# Mutating a two-helix minibinder against bacteriohemerythrin

A tyrosine lay amid the binding site on bacteriohemerythrin from Pseudomonadota, on a largely helical surface mixing hydrophobic and charged side chains. All structures and binding effects below were computed, and none was measured.

Target: MADSDSIQWNDTMLTGVDEMDVQHHILVDTLIDANARLTDDANDPLFEQITRDLLAYAIYHFDTEEQLMMRYGYAAKAPEEAERHLNQHRRFSDRVVAMRNEARAGKPGSREALLTFLRDWLINHILTTDKELGRFVLSATAKP

Starting binder, 79 residues: SRKRRRKRAYRRMRAIPRAMAPEIDRTFERYLHWYELDAENPGDPEIRRKFEEAEREFLKVMRKKRREALKVLRKARAQ

Modelled complex:
Amino acid sequence: MADSDSIQWNDTMLTGVDEMDVQHHILVDTLIDANARLTDDANDPLFEQITRDLLAYAIYHFDTEEQLMMRYGYAAKAPEEAERHLNQHRRFSDRVVAMRNEARAGKPGSREALLTFLRDWLINHILTTDKELGRFVLSATAKP
Amino acid sequence: SRKRRRKRAYRRMRAIPRAMAPEIDRTFERYLHWYELDAENPGDPEIRRKFEEAEREFLKVMRKKRREALKVLRKARAQ
Repeated sequence: MADSDSIQWNDTMLTGVDEMDVQHHILVDTLIDANARLTDDANDPLFEQITRDLLAYAIYHFDTEEQLMMRYGYAAKAPEEAERHLNQHRRFSDRVVAMRNEARAGKPGSREALLTFLRDWLINHILTTDKELGRFVLSATAKP
Repeated sequence: SRKRRRKRAYRRMRAIPRAMAPEIDRTFERYLHWYELDAENPGDPEIRRKFEEAEREFLKVMRKKRREALKVLRKARAQ
């Protein structure tokens, strides 16, 4: 509740890479919509569909970032950053799949835990790790 | 200008999942299915191959949507 009220798309989230920024904007708005709806009705019958759609878009977004990494040689030029970034993407997928399975099994509190994880993880990833990649991409495109 | 092009791209990309929902739904469910089997069976090369196939098909659908949206961003030097 307080966290969903504090999450709003704003210019401090911009990486400067238009493709990333458009996708980040969509993710943040989708996350805000999902949290508002699912917080109002913890037993919403569309919970599984909404969280599945959010996961699908996140994985698509990770693919966009991984293609940018390959295009500009991120792993060669910043190997520790690249490894950390890819590891974060894999751990996100592992955690969301596991938490969705817990929610399907009816584990108490699992729906709220999944929403909290999605919100906190995505915002932190966008504000920190994705900005590192964004700075790298901007540097590479400014220098032919 | 650039902010307007991002806003237009946002609108097009936000709408894309609805237009392709059945294909996105089908390929993503296969992705999740094989993701879980691959995680449960580390080192099984046939399950790994099935996961890689499912992943490729899901991303193919989503990349098609990305190309449509990127037409709006090309003038803003989408990199």

Each variant was built from, and compared with, the best design so far, called the baseline.

## Variant 1: Lys65Arg

Logged Lys65Arg. Predicted affinity for the target: greatly improved. In the binder's second helix, lysine had found no steady partner, whereas arginine lay against target Tyr57 and Tyr60. Its flat, charged guanidinium group probably suited those aromatic rings. This variant became the baseline.

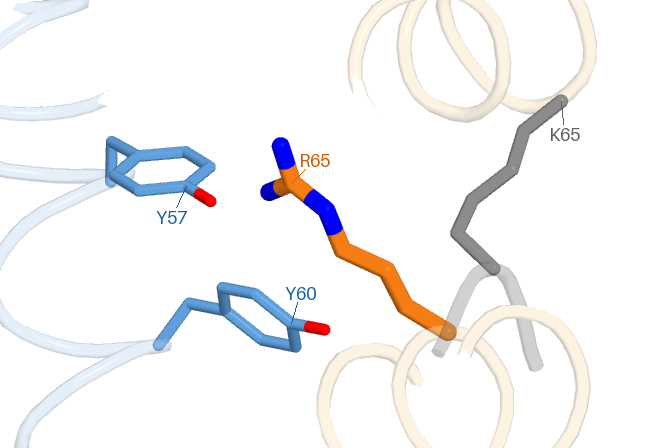
Lys65Arg with target Tyr57 and Tyr60, showing the old side chain in gray, the new in orange and target residues in blue. Here and below, any dashes link polar atoms that lie close in one sampled model; a bond that most other predictions lack is treated as absent in the text.

## Variant 2: Leu70Pro

Given Leu70Pro, the model expected sharply diminished binding. Leucine had rested against target Glu19; proline made no lasting contact, and the binder shifted. Proline lacks a backbone hydrogen-bond donor and may have distorted the second helix. The baseline stood.

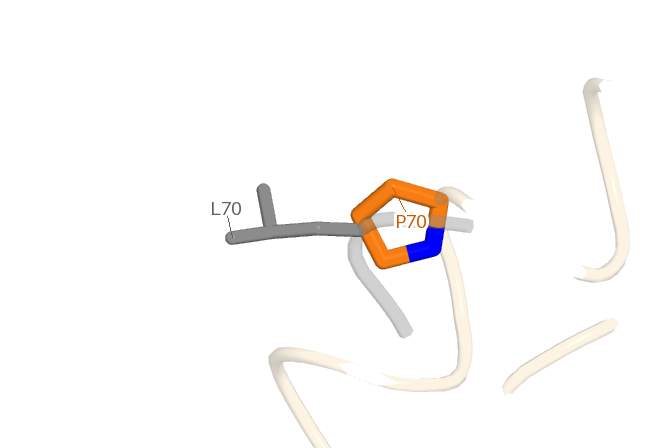
Leu70Pro, with the old binder overlaid on the new pose and no target residue near enough to draw.

## Variant 3: Leu70Asn and Arg77Lys

With Leu70Asn and Arg77Lys, the complex was predicted to form about as readily. Asparagine replaced leucine's packing with a hydrogen bond to target Glu19, and lysine preserved the salt bridge to target Asp18. Leucine thus seemed replaceable, pointing to proline itself as the earlier problem. Neither mutation was kept.

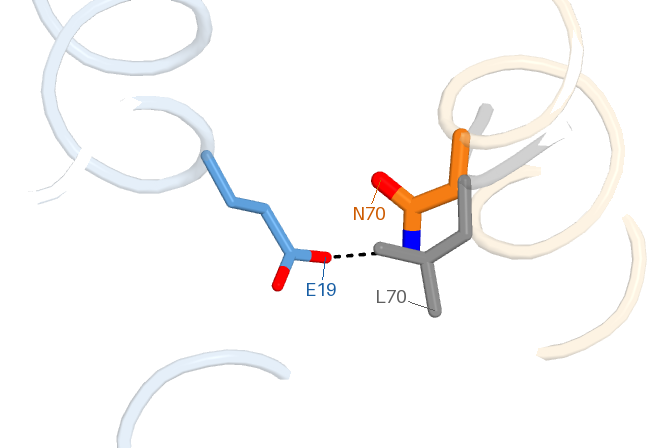
Leu70Asn with target Glu19.

## Variant 4: Met62Ala and Ala69His

Logged Met62Ala and Ala69His. Predicted affinity: improved. In the second helix, Ala62 still touched target Tyr60, as methionine had. Ala69 had only grazed that ring, but histidine reached target Glu19, Val22 and Gln23, hydrogen-bonding to the glutamine. Both entered the baseline, though their contributions could not be separated.

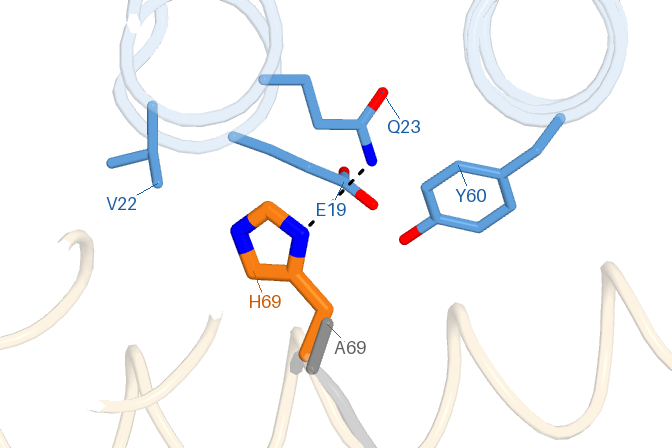
Ala69His with target Glu19, Val22, Gln23 and Tyr60.

## Variant 5: Tyr10Arg

Given Tyr10Arg, the model expected much weaker binding. From the first helix, tyrosine had covered target His25 and Ile26 and hydrogen-bonded to target Asp29. Arginine held no steady contact despite that nearby acid, and the pose moved. A rigid ring with a polar tip apparently fitted better than a flexible cation, and tyrosine stayed.

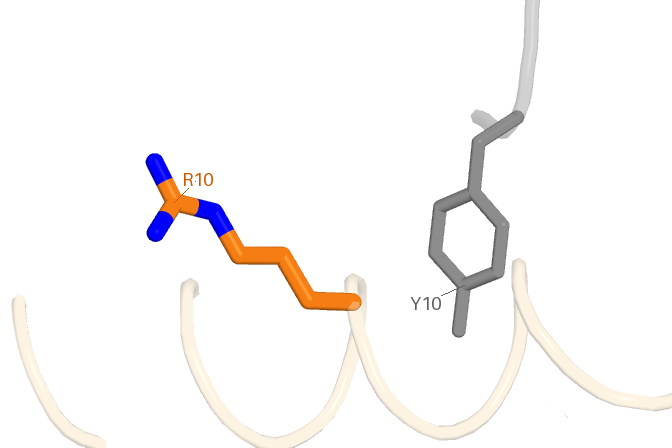
Tyr10Arg, with the old binder superimposed on the new pose and no target residue within drawing range.

## Variant 6: Phe58Ala

With Phe58Ala, the complex was predicted to form far less readily. The second-helix phenylalanine had leaned on target Ile59, which alanine could not reach. Binder Phe28 also lost target Leu55, suggesting that the ring had supported a wider hydrophobic cluster. The mutation was dropped.

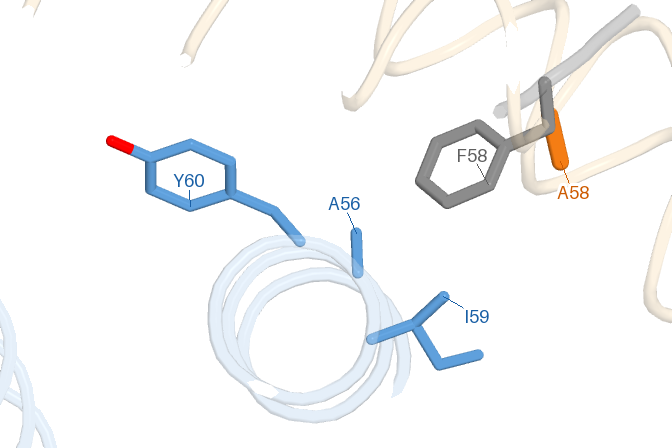
Phe58Ala with target Ala56, Ile59 and Tyr60.

## Variant 7: Arg14Tyr and Tyr35His

Logged Arg14Tyr and Tyr35His. Predicted affinity: worsened. In the first helix, Tyr14 retained contact with target Ile26 but could not reproduce arginine's salt bridge to target Asp33. The shorter His35 still met target Ser93 and Val97 and hydrogen-bonded to target Asp94, but lost tyrosine's packing and backbone hydrogen bond there. Either change might have contributed, and neither was retained.

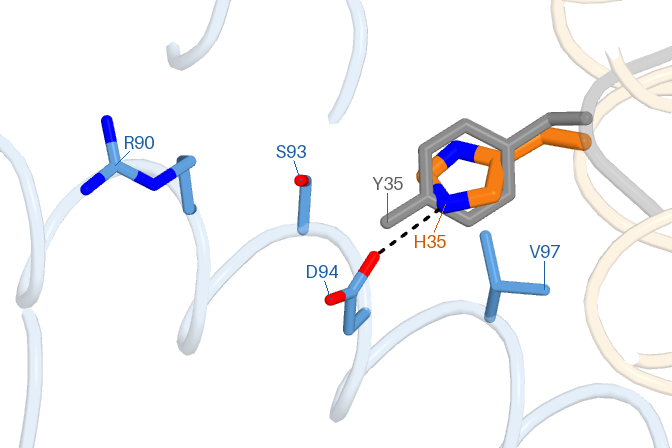
Tyr35His with target Arg90, Ser93, Asp94 and Val97.

## Variant 8: Arg14Tyr

Given Arg14Tyr alone, the model expected greatly diminished binding. Tyrosine only brushed target Ile26 and the bridge to target Asp33 vanished, while binder Arg6 and Ala9 lost target Val22. The stiff ring may have unsettled this stretch of helix. Why the double mutant had suffered less was unclear from the contacts. Arginine remained.

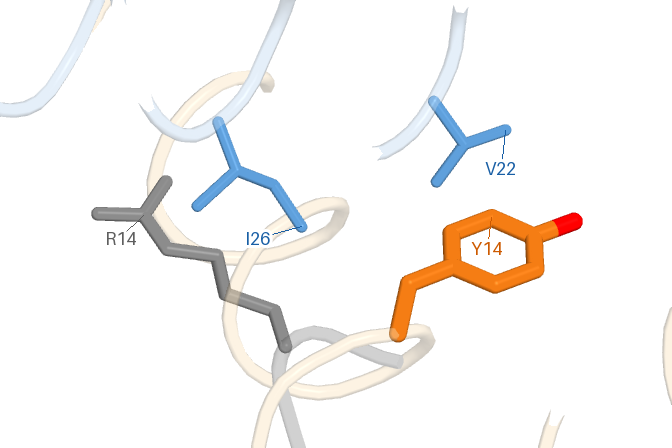
Arg14Tyr with target Val22 and Ile26, the old binder overlaid on the new pose.

## Variant 9: Tyr10Arg and Glu29Tyr

With Tyr10Arg and Glu29Tyr, the complex was predicted to form much less readily. Arg10 again found no stable partner, and the binder shifted. Binder Tyr29 lay against target Arg52 without glutamate's salt bridge. Since Tyr10Arg had been very costly alone, the second mutation's effect remained uncertain. Both were discarded.

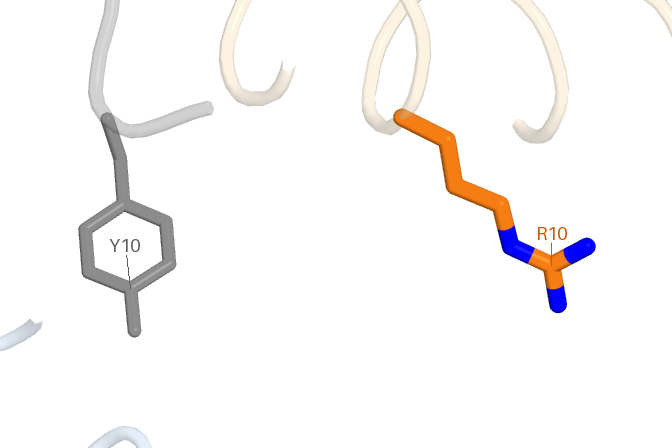
Tyr10Arg, with the old binder aligned to the new pose and no target residue close enough to show.

## Variant 10: Pro17Met

Logged Pro17Met. Predicted affinity: improved. Proline had made no steady contact, whereas methionine extended to target Ile26 and Tyr57, and binder Met13 joined it at the isoleucine. The gain could have come from this hydrophobic packing, from a more regular first helix, or both. It came despite binder Arg14 losing its bridge to target Asp33, so that bridge appeared dispensable. This became the baseline.

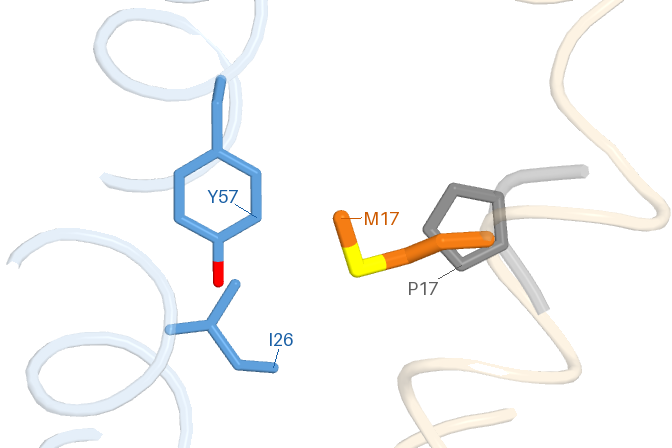
Pro17Met with target Ile26 and Tyr57.

## Variant 11: Ala9Val

Given Ala9Val, the model expected essentially unaltered binding. Valine sat against target Val22, which alanine had only skimmed, but binder Met13 lost target Ile26. The changes may have offset each other, and alanine stayed.

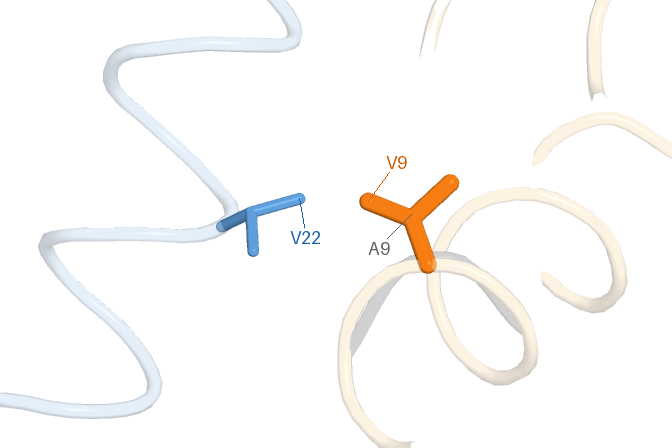
Ala9Val with target Val22.

## Variant 12: Arg66Lys

With Arg66Lys, the complex was predicted to form far less readily. Lysine preserved the salt bridge to target Glu19 and contact with target Thr64, even adding hydrogen bonds to the threonine and target Gln67. These local contacts did not explain the decline. Elsewhere, binder Arg2 lost target Gly16 and Asp18, perhaps reflecting a loosened N-terminus. The baseline stood.

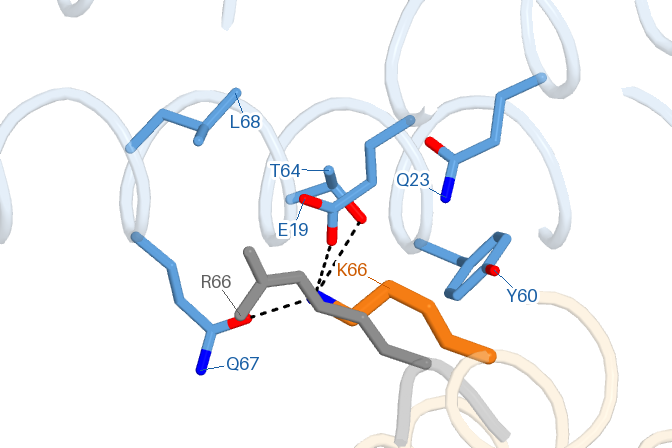
Arg66Lys with target Glu19, Gln23, Tyr60, Thr64, Gln67 and Leu68.

## Variant 13: Ala62Gly

Logged Ala62Gly. Predicted affinity: roughly maintained. Without alanine's methyl group, the position made only glancing contact with target Tyr60, so side-chain packing here seemed to contribute little. Glycine was not adopted.

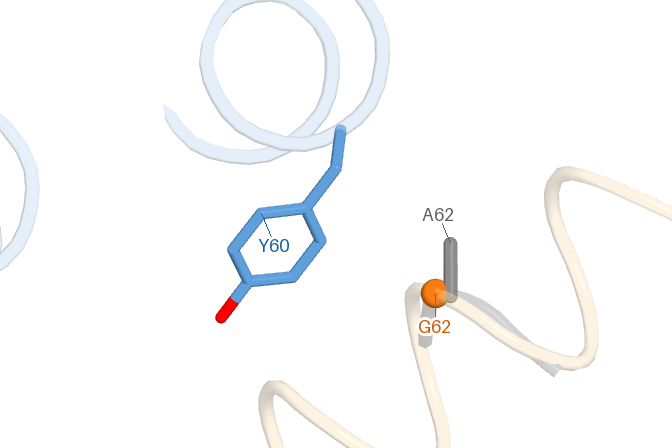
Ala62Gly with target Tyr60.

## Variant 14: Phe28Tyr

Given Phe28Tyr, the model expected diminished binding. The first-helix ring still met target Arg52, Leu55 and Ala56 but lost target Ile59. Binder His69 also lost its hydrogen bond to target Gln23. The added hydroxyl probably fitted this largely nonpolar patch poorly, and phenylalanine was retained.

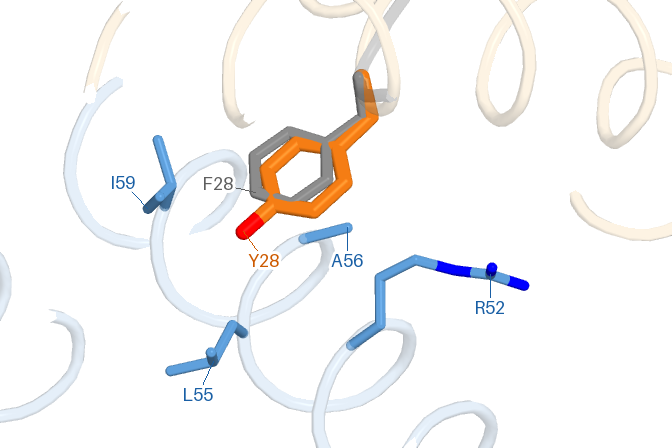
Phe28Tyr with target Arg52, Leu55, Ala56 and Ile59.

## Variant 15: His69Phe

With His69Phe, the complex was predicted to form about as readily. Phenylalanine kept contact with target Glu19 and Val22 but gave up target Gln23, suggesting that histidine's hydrogen bond was not essential. The baseline was unchanged.

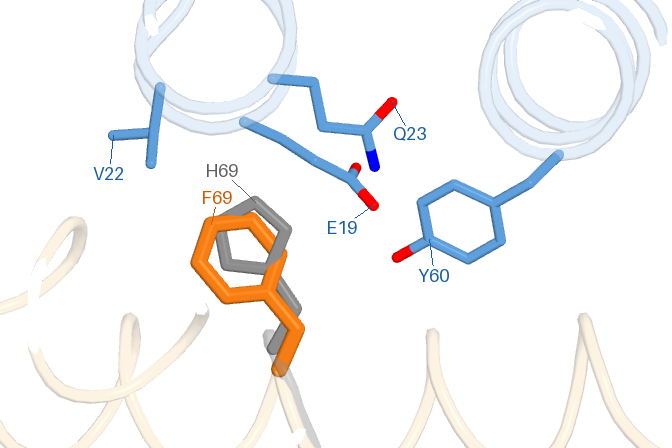
His69Phe with target Glu19, Val22, Gln23 and Tyr60.

## Variant 16: Lys3Glu and Tyr31His

Logged Lys3Glu and Tyr31His. Predicted affinity: roughly maintained. In the first helix, lysine had scarcely reached target Asp11, and glutamate had no steady partner. His31 only grazed target Ile59, where tyrosine had rested. Both contacts seemed peripheral, and neither mutation was carried forward.

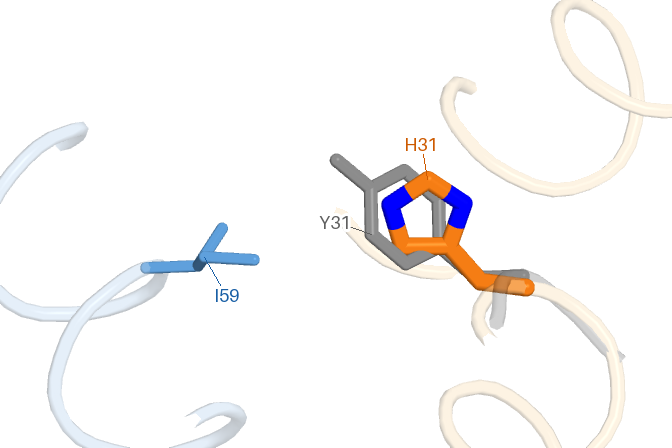
Tyr31His with target Ile59.

## Variant 17: His69Gly

Given His69Gly, the model expected binding to be about the same. Glycine gave up histidine's contacts with target Glu19, Val22 and Gln23, while binder Arg65 regained target Tyr57. This tolerance cast doubt on histidine as the source of variant 4's gain, although rearrangements elsewhere may have compensated. Histidine stayed.

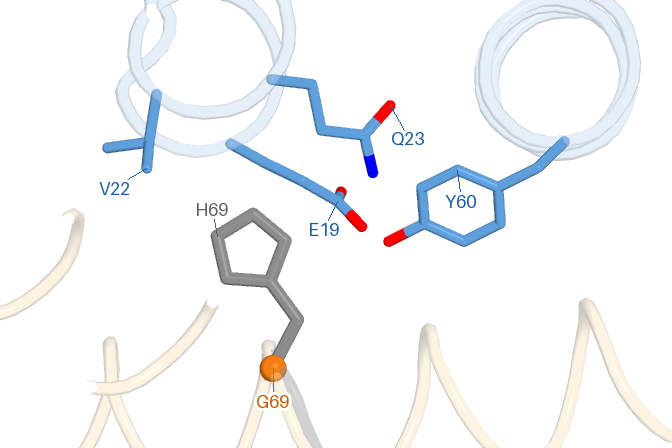
His69Gly with target Glu19, Val22, Gln23 and Tyr60.

## Variant 18: Lys3Arg and Arg5Glu

With Lys3Arg and Arg5Glu, the complex was predicted to form about as readily. Arg3 lost lysine's faint touch on target Asp11. Position 5, previously without a steady partner, now placed a negative charge near target Asp18. Any repulsion seemed minor, perhaps because this end was exposed to solvent. Neither mutation was kept.

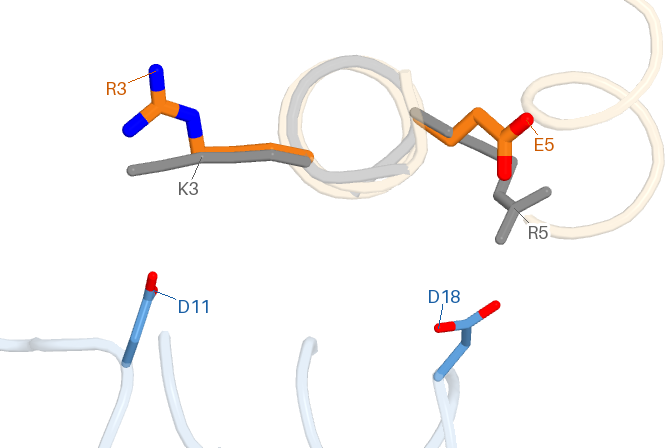
Lys3Arg and Arg5Glu with target Asp11 and Asp18.

## The final design

The best design was variant 10, carrying Pro17Met, Met62Ala, Lys65Arg and Ala69His. It had a confidently modelled interface and was predicted to bind far better than the start.

Final binder: SRKRRRKRAYRRMRAIMRAMAPEIDRTFERYLHWYELDAENPGDPEIRRKFEEAEREFLKVARKRRREHLKVLRKARAQ

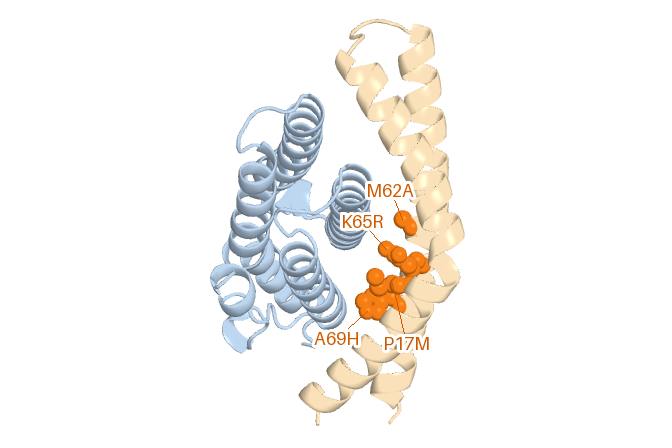
The final complex, with the target in pale blue, the binder in pale orange and side chains differing from the start as orange spheres.

## What the predictions favored

The predictions favored aromatic and hydrophobic coverage of two target patches. Around target His25, Ile26 and Tyr57, these were binder Tyr10, whose hydroxyl reached target Asp29, and the flexible Met17. Around target Leu55, Ala56 and Ile59, they were the nonpolar rings of binder Phe28 and Phe58.

Arginine was preferred to lysine at binder position 65, against target Tyr60, and at 66, beside target Glu19. It was also preferred to tyrosine at 14, over target Ile26. Binder Tyr35 contacted target Ser93, Asp94 and Val97, but its importance was never isolated.

Binder positions 3, 5, 9, 31 and 69 tolerated the substitutions tried, and 62 accepted either small residue. The predictions argued against proline at 17 or 70, replacing the ring at 10 or 58 with arginine or alanine respectively, and adding a hydroxyl at 28. Extra local contacts alone did not reliably raise predicted affinity.